Substitutions in a minibinder designed against a Prevotella HEPN domain protein

The target is the pEK499-p136 HEPN domain-containing protein from Prevotella.

Target sequence: MPIKIINGFNEDKLFILYAYLCRYEHKIKGINTLKELTSRYPNLHKLESLISSFSCNIVKRESMPAMELRVLPDILYMTNSKNSKVLSFLTHIRNSIAHGQIMKEKDYIHIIDYSENKNTKEKIYTANGEVEISKIEAILDLVIDNVEL

Starting minibinder sequence: MDSREAFLEAAENATDLDELREDGIKLLVRFYERYEKNPGNPKLRKEFMELVGYRQGFLEIYAEHKADGDDDSADILRAFRRYLERR

Modelled complex:
Amino acid sequence: MPIKIINGFNEDKLFILYAYLCRYEHKIKGINTLKELTSRYPNLHKLESLISSFSCNIVKRESMPAMELRVLPDILYMTNSKNSKVLSFLTHIRNSIAHGQIMKEKDYIHIIDYSENKNTKEKIYTANGEVEISKIEAILDLVIDNVEL
Amino acid sequence: MDSREAFLEAAENATDLDELREDGIKLLVRFYERYEKNPGNPKLRKEFMELVGYRQGFLEIYAEHKADGDDDSADILRAFRRYLERR
């Protein structure tokens, strides 16, 4: 079988995404505060500076920018789903991966997280952005390297 | 049990698509843990990535049916089982 490209990701990049997903599901999912996260995994305090390398904006669901793929690069809008910018970011990335909504185009990753209203079929976005792949990979690698089994 | 057999069993036992998506993540965690315990064994990484591929195939089939207006779990599961049989 030829190597499959899924949503713009080759096999090695898919491995990074899914290694992150599995570590999140096994070790991070139940952590409810940034203090708890950094107490258990001290090096994850570096996540704040890594996320600050791009424009990461907490918005309310009602104020989420329209779903247009021409959003300026290195900007992400997301809801404050975990009452922490760091934890919210980690959760929205996990959702984007787990639901197959995350995409890669050239040097950028489109981080997309939405749910669908069952009655109206309207998509309700909780994260939307486009960030340089190297910045996202640095974040994922930090988690993979520091959150052990 | 190999990755194909494990996911086929999950698909056969699932009562709805949300259950299969969640069980697929649990399988991914289980296979990833096997890899992490012995990362020098290339077979374990290969089995994990095969499972990733099967789950991505499920997500694609799910999205295609949903885009066509077909929310019937039985149709989507049947299509996914055929996809797995070709692998």
């Amino acid at each position: 079988m030829p190597i499959k490209i899924i949503n713009g990701f080759n096999e090695d990049k898919l491995f990074i995404l899914y290694a992150y997903l599995c570590r999140y599901e096994h070790k991070i999912k139940g952590i409810n505060t940034l203090k708890e996260l950094t107490s258990r995994y001290p090096n994850l305090h570096k996540l704040e500076s890594l996320i600050s390398s791009f424009s990461c904006n907490i918005v309310k669901r009602e104020s989420m920018p329209a779903m247009e793929l021409r959003v300026l690069p290195d900007i992400l809008y997301m809801t404050n789903s975990k009452n922490s910018k760091v934890l919210s970011f980690l959760t929205h990335i996990r959702n984007s991966i787990a639901h197959g909504q995350i995409m890669k185009e050239k040097d950028y990753i489109h981080i997309i997280d939405y749910s669908e209203n069952k009655n109206t079929k309207e998509k309700i976005y909780t994260a939307n952005g486009e960030v340089e792949i190297s910045k996202i990979e640095a974040i994922l690698d930090l988690v993979i390297d520091n959150v052990e089994l | 049990m190999d990755s194909r057999e494990a996911f086929l069993e999950a698909a056969e036992n699932a009562t709805d698509l949300d259950e299969l998506r969640e069980d697929g993540i649990k399988l991914l965690v289980r296979f990833y843990e096997r890899y992490e315990k012995n990362p020098g064994n290339p077979k374990l990484r290969k089995e994990f990535m095969e499972l990733v591929g099967y789950r991505q195939g499920f997500l694609e089939i799910y999205a295609e049916h949903k885009a066509d207006g077909d929310d019937d779990s039985a149709d989507i599961l049947r299509a996914f089982r055929r996809y797995l049989e070709r692998r």

All structures and binding changes described here are computed predictions, not measurements.

(1) The predicted effect of Glu33 to Leu and Lys46 to Arg on binding is favorable. On binder helix 2, Glu33 hydrogen-bonds to target His26 and touches target Leu149; leucine gives up the bond and rests against both, so a nonpolar side chain may suit this spot. Position 46, on helix 3, makes no lasting contact as either residue. Both substitutions are kept in what becomes the current lead.

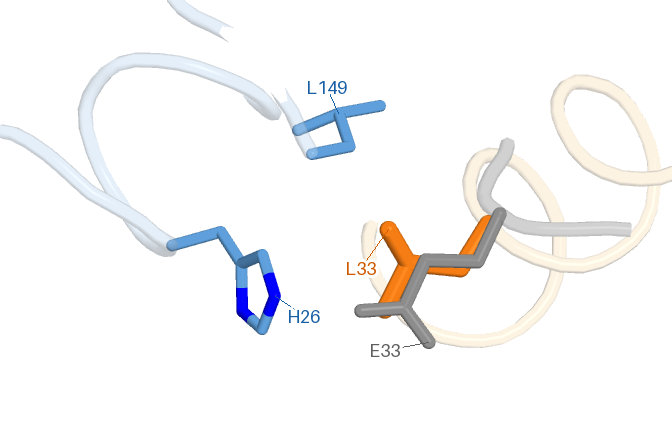
Glu33 to Leu beside target His26 and Leu149, with the old side chain gray, the new one orange and target residues blue. In every panel, a dashed line is a polar contact in that particular model; the description keeps to bonds found in a majority of the models.

(2) The variant combining Arg21 to His, Gln56 to Met and Leu59 to Asn behaves in the model as an improved binder. On helix 3, Met56 keeps the contact with target Ile6 and trades a hydrogen bond to target Tyr18 for nonpolar packing. Asn59 extends its predecessor's contact with target His99 to Gly100. Position 21, on helix 2, only grazes His99 either way. No single substitution can be credited, and all three enter the current lead.

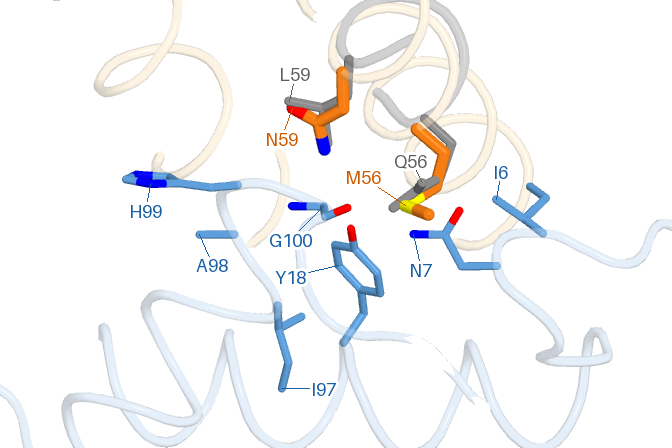
Leu59 to Asn and Gln56 to Met near target Ile6, Tyr18, His99 and Gly100.

(3) With Leu33 to Gln, Asn59 to Phe and Lys66 to Arg, predicted affinity for the target is maintained. Gln33 restores a hydrogen bond to target His26, and Phe59 meets the same target residues as asparagine. Arg66, on helix 3, keeps the salt bridge to target Glu116 but lies near the like-charged target Lys121. These positions appear tolerant, although opposing effects could cancel. The current lead is unchanged.

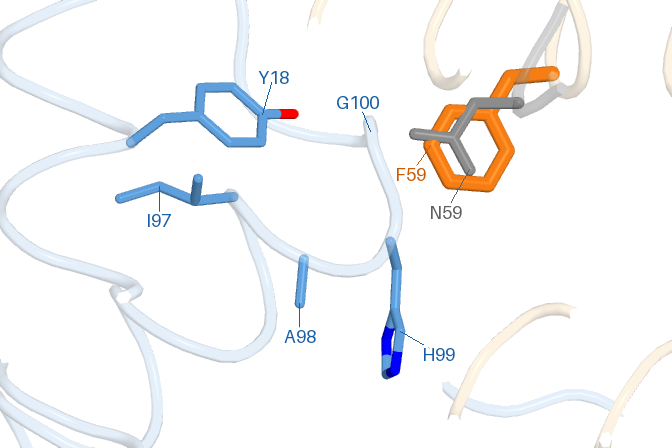
Asn59 to Phe near target Ala98, His99 and Gly100.

(4) The computed outcome of Tyr32 to Ser and Val52 to Ala for engagement of the target is a large loss. From helix 2, Tyr32 spans target Ala19, Cys22, Arg23 and Leu149 and hydrogen-bonds to Arg23, whereas serine reaches only Cys22. Ala52, on helix 3, still touches target Tyr18. Removing the ring is the likelier cause, though the smaller alanine may contribute. Neither substitution is kept.

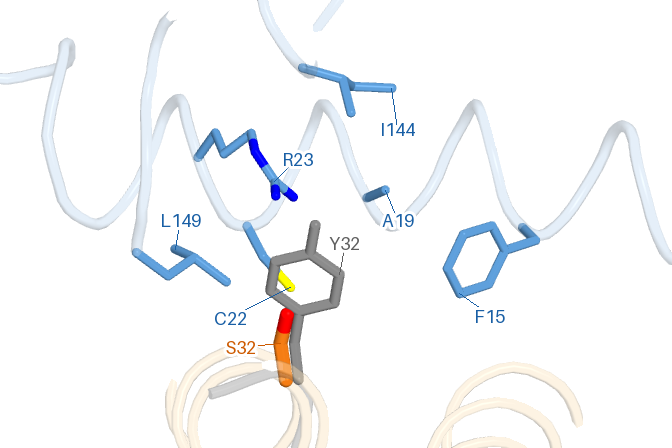
Tyr32 to Ser among target Ala19, Cys22, Arg23 and Leu149.

(5) For Glu12 to Ser, His21 to Glu and Met56 to Gln, modelled binding stays about where it is. Position 12, on binder helix 1, remains out of contact. Glu21 forms a hydrogen bond to target His99, and Gln56 regains one to target Tyr18 while still touching Ile6. The added bonds bring no net benefit, perhaps because polar groups already bond well to water. The current lead stands.

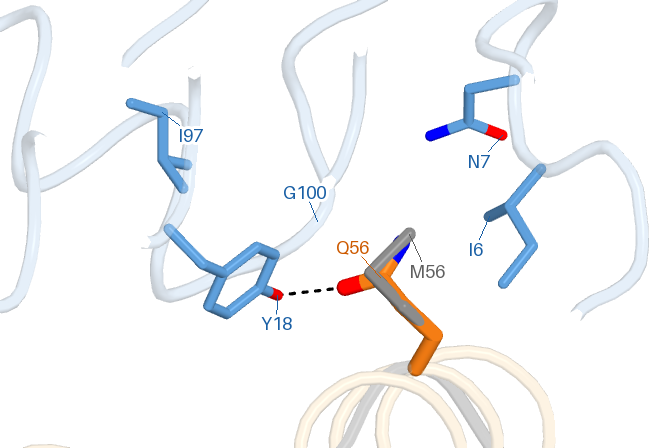
Met56 to Gln near target Ile6 and Tyr18.

(6) Applied together, Asp18 to Gly, His21 to Glu, Ile25 to Glu and Tyr32 to His are predicted to be strongly detrimental to binding. The variant cannot be placed reliably, so its contacts are unknown, and it is dropped. All four sites lie on helix 2. In the current lead, Asp18 pairs with target Lys118 and Ile25 lies against target Glu25. Glycine removes that charge pair and may loosen the helix, while a glutamate at 25 could repel the target's. Glu21, tolerated in variant 5, is less suspect.

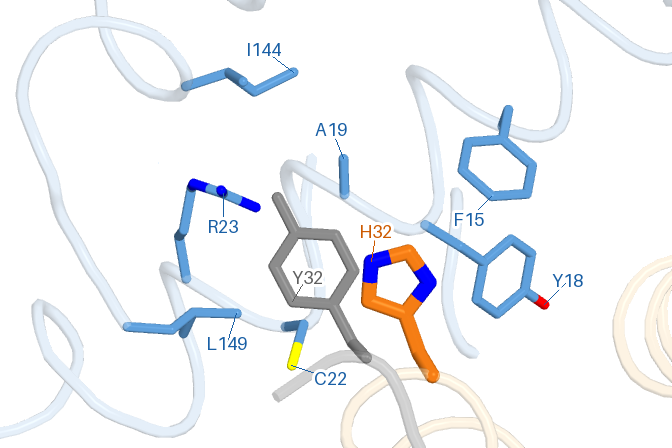
Tyr32 to His near target Phe15, Cys22 and Arg23.

(7) The modelled effect of Lys37 to Ala, Lys66 to Asp and Phe80 to Val on binding is neutral. Positions 37 (helix 2) and 80 (helix 4) make no lasting target contact. Reversing the charge at 66 exchanges a salt bridge to target Glu116 for one to target Lys121, with aspartate now close to Glu116. Either charge thus finds both a partner and a repelling neighbor, which may explain the indifference. Nothing is carried forward.

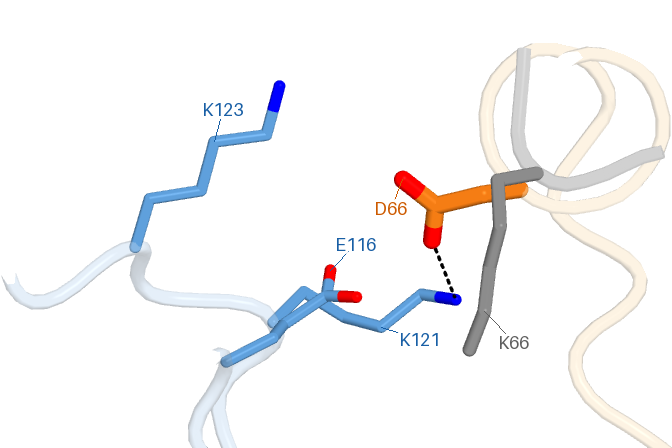
Lys66 to Asp near target Glu116 and Lys121.

(8) The variant carrying Glu50 to Asp, Arg55 to Phe, Asp72 to Glu and Arg87 to Gln is predicted to be an improved binder. On helix 3, Arg55 hydrogen-bonds to the backbone of target Ala98; phenylalanine instead lies against Ala98 and target Tyr18. Binder His21 now bonds to that backbone, and binder Arg46 pairs with target Glu11. Asp50 (helix 3) and the terminal Gln87 merely brush target Met1 and Pro2, respectively, and loop residue Glu72 makes no lasting contact. The new aromatic packing is a plausible but unisolated cause. All four substitutions join the current lead.

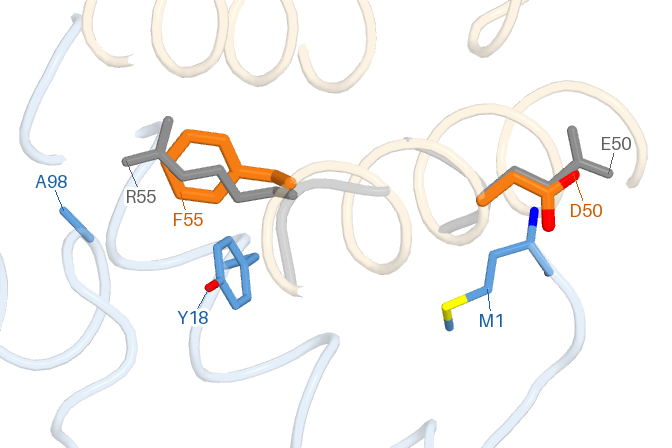
Arg55 to Phe and Glu50 to Asp with target Met1, Tyr18 and Ala98.

(9) With Tyr32 to Met and Asp71 to Thr, predicted affinity decreases. Methionine preserves contact with target Phe15, Ala19, Cys22 and Leu149 but neither touches nor hydrogen-bonds to Arg23. Loop residue 71 loses its salt bridge to target Lys121, although binder Asp68 takes over that pairing. This compensation points toward position 32, where nonpolar bulk alone may be insufficient. The variant is set aside.

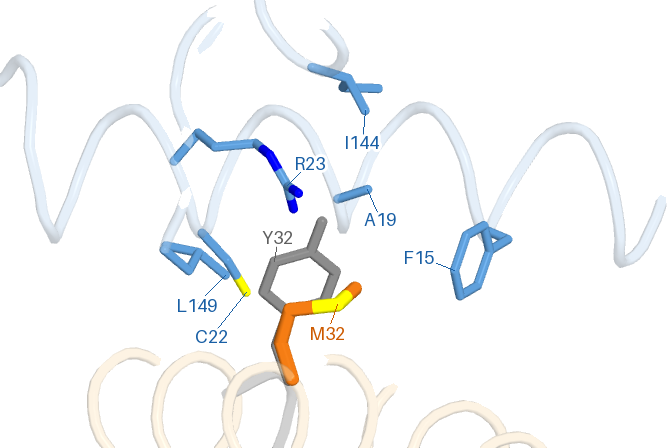
Tyr32 to Met among target Phe15, Ala19, Cys22, Arg23 and Leu149.

(10) The predicted outcome of Glu36 to Phe, Met49 to Tyr, Tyr83 to Lys and Gln87 to Asn is a large loss of engagement. Phe36, on helix 2, cannot form the salt bridge to target Arg23. Tyr49, on helix 3, keeps target Leu14 but exchanges Phe15 for Glu11, suggesting that a rigid ring fits less well than flexible methionine. Lys83 (helix 4) and Asn87 touch target Met1, while binder Phe55 leaves target Ala98 and binder Lys66 leaves target Glu116. The causes cannot be separated, and the current lead stands.

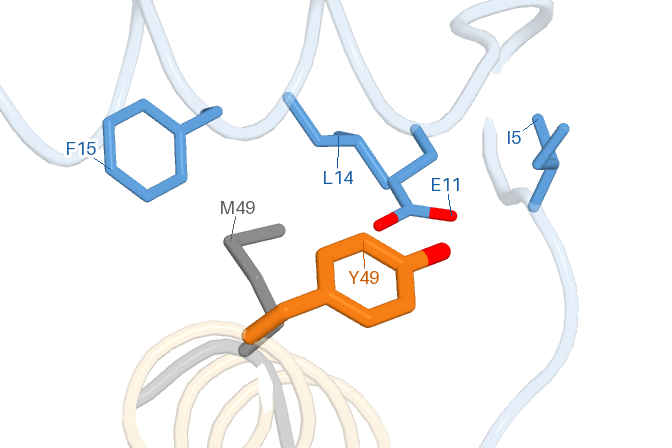
Met49 to Tyr near target Glu11, Leu14 and Phe15.

(11) For His21 to Asn, Glu22 to Arg, Arg30 to Glu and Tyr54 to Phe, computed binding is essentially unchanged. Asn21 keeps the hydrogen bond to the backbone of target Ala98 without histidine's packing against Ala98 and His99, so the ring seems dispensable. Positions 22 and 30 (helix 2) and 54 (helix 3) stay clear of the target. None of these substitutions is adopted.

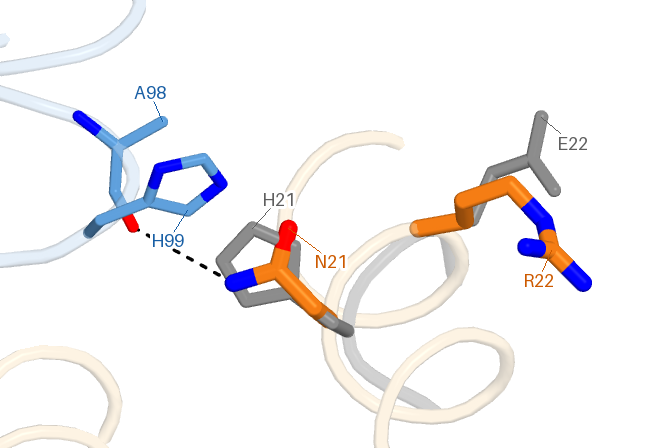
His21 to Asn and Glu22 to Arg with target Ala98 and His99.

(12) Applied to the current lead, Ile25 to Trp, Glu36 to Thr, Met49 to Lys and Lys66 to Tyr are predicted to be highly detrimental to binding. No dependable binding arrangement emerges, so explanations are tentative. Tryptophan may be too large for the space against target Glu25, and lysine would put a charge where methionine meets target Leu14 and Phe15. The substitutions at 36 and 66 also remove side chains that formed salt bridges. The variant is discarded.

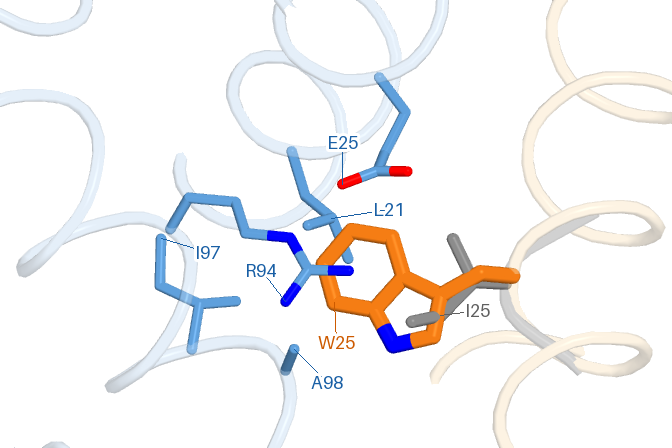
Ile25 to Trp, overlaid on the earlier design's pose, near target Leu21, Glu25 and Arg94.

(13) The computed effect of Ile25 to Tyr, Phe48 to Met, Val52 to Leu and Phe55 to Ala on binding is strongly detrimental. The binder's position is again uncertain. In the current lead, helix 3 residues Phe48, Val52 and Phe55 all contact target Tyr18, and Phe48 also reaches target Phe15 and Cys22. Losing both rings could dismantle this cluster, and tyrosine at 25 may crowd the interface. The current lead is retained.

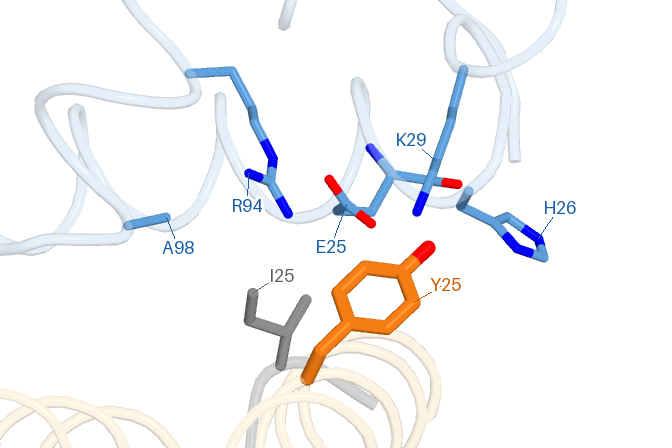
Ile25 to Tyr, overlaid on the earlier design's pose, near target Glu25, His26 and Arg94.

(14) The variant with Val29 to Phe, Glu36 to Leu, Met56 to Ser and Tyr83 to Phe is modelled as roughly equivalent to the current lead. Phe29, on helix 2, keeps target Cys22 and His26 and exchanges Glu25 for Leu149. Leu36 forfeits the salt bridge to target Arg23, Ser56 retains only target Ile6, and Phe83 makes no lasting contact. The lost interactions appear inessential, unless the larger residue at 29 offsets them. The variant is not adopted.

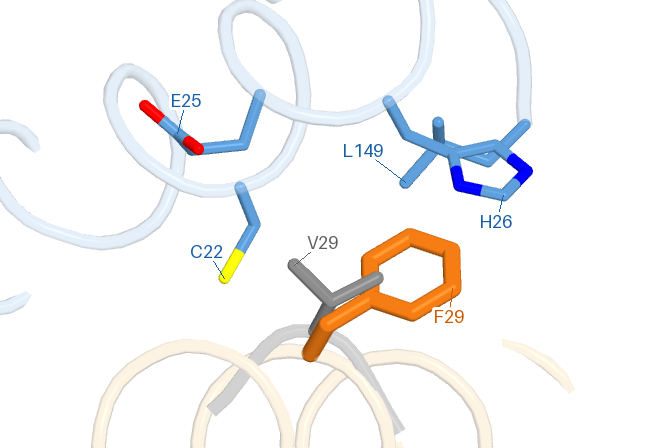
Val29 to Phe near target Cys22, Glu25, His26 and Leu149.

(15) With Tyr32 to Val, Arg46 to Ala and Tyr54 to Phe, predicted affinity decreases sharply. Like serine, valine at 32 reaches only target Cys22, and binder Glu36, Phe48 and Met49 also shed contacts. Ala46 loses the salt bridge to target Glu11. Phe54 is tolerated in variant 11, so the short side chain at 32 is the leading suspect, with Ala46 possibly contributing. Nothing is kept.

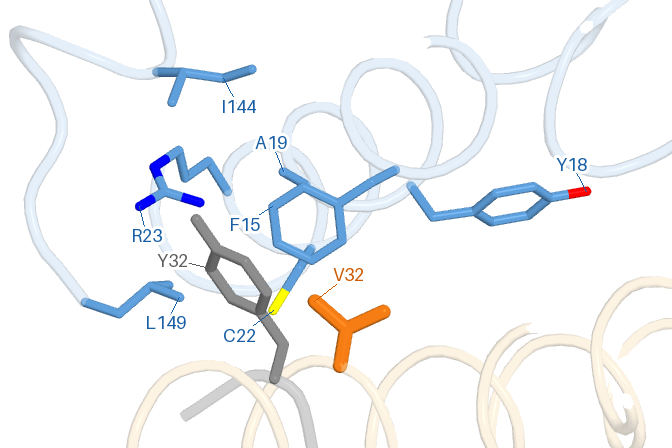
Tyr32 to Val among target Phe15, Ala19, Cys22, Arg23 and Leu149.

(16) The predicted outcome of Asp18 to Glu and Tyr32 to His for engagement of the target is no appreciable change. Glu18 only skims target Lys118, in place of a salt bridge. His32 retains contact with target Phe15, Ala19, Cys22 and Leu149 and the hydrogen bond to Arg23. A ring with a polar group therefore seems sufficient, and His32 alone is unlikely to explain variant 6. The current lead stays.

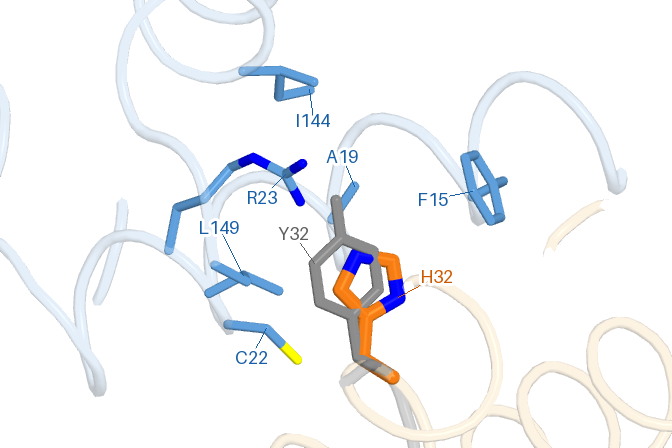
Tyr32 to His among target Phe15, Ala19, Cys22, Arg23 and Leu149.

(17) For Glu36 to Tyr and Glu60 to Asp, modelled binding holds about steady. Tyr36 replaces the salt bridge with packing against target Arg23 and still touches target Leu149. Asp60, on helix 3, loses a marginal contact with target Ile6. Together with variant 14, this suggests that position 36 needs no charge, shifting suspicion in variant 10 toward Tyr49. The current lead is unchanged.

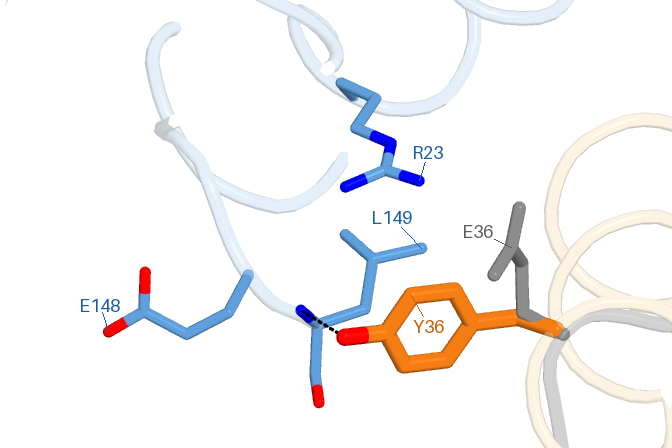
Glu36 to Tyr near target Arg23, Glu148 and Leu149.

The best design overall is variant 8, which accumulates the substitutions of variants 1, 2 and 8. It has a confidently modelled interface and is predicted to bind far better than the starting design.

Final minibinder sequence: MDSREAFLEAAENATDLDELHEDGIKLLVRFYLRYEKNPGNPKLRREFMDLVGYFMGFNEIYAEHKADGDDESADILRAFRRYLERQ

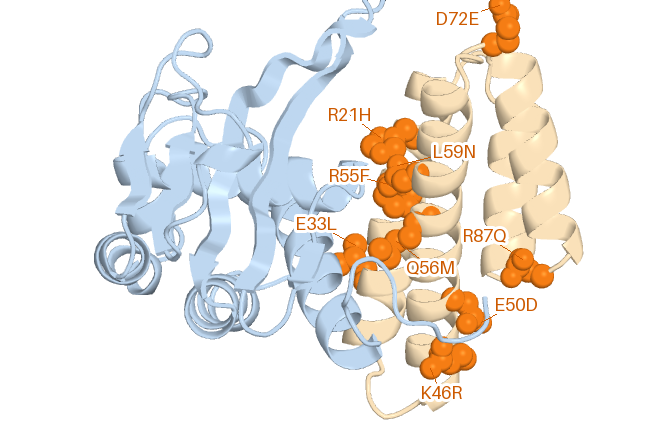
The final complex, with the target pale blue, the binder pale orange and side chains that differ from the start as orange spheres.

The predictions favor a mostly nonpolar face on binder helices 2 and 3, covering target Leu14, Phe15, Tyr18, Ala19 and Cys22. The clearest preference is at binder position 32, for a ring that fills this surface and hydrogen-bonds to target Arg23: tyrosine or histidine, rather than methionine and especially serine or valine. On evidence from combined substitutions only, they also favor Phe48, Val52 and Phe55 around target Tyr18, methionine at 49 over tyrosine or lysine, and isoleucine at 25 over acidic or bulky aromatic residues. Binder positions 21, 29, 33, 36, 56, 59 and 66 accept varied side chains, and the salt bridges from 36 and 66 appear replaceable. The predictions thus favor preserving the central packing over adding polar contacts at its edges.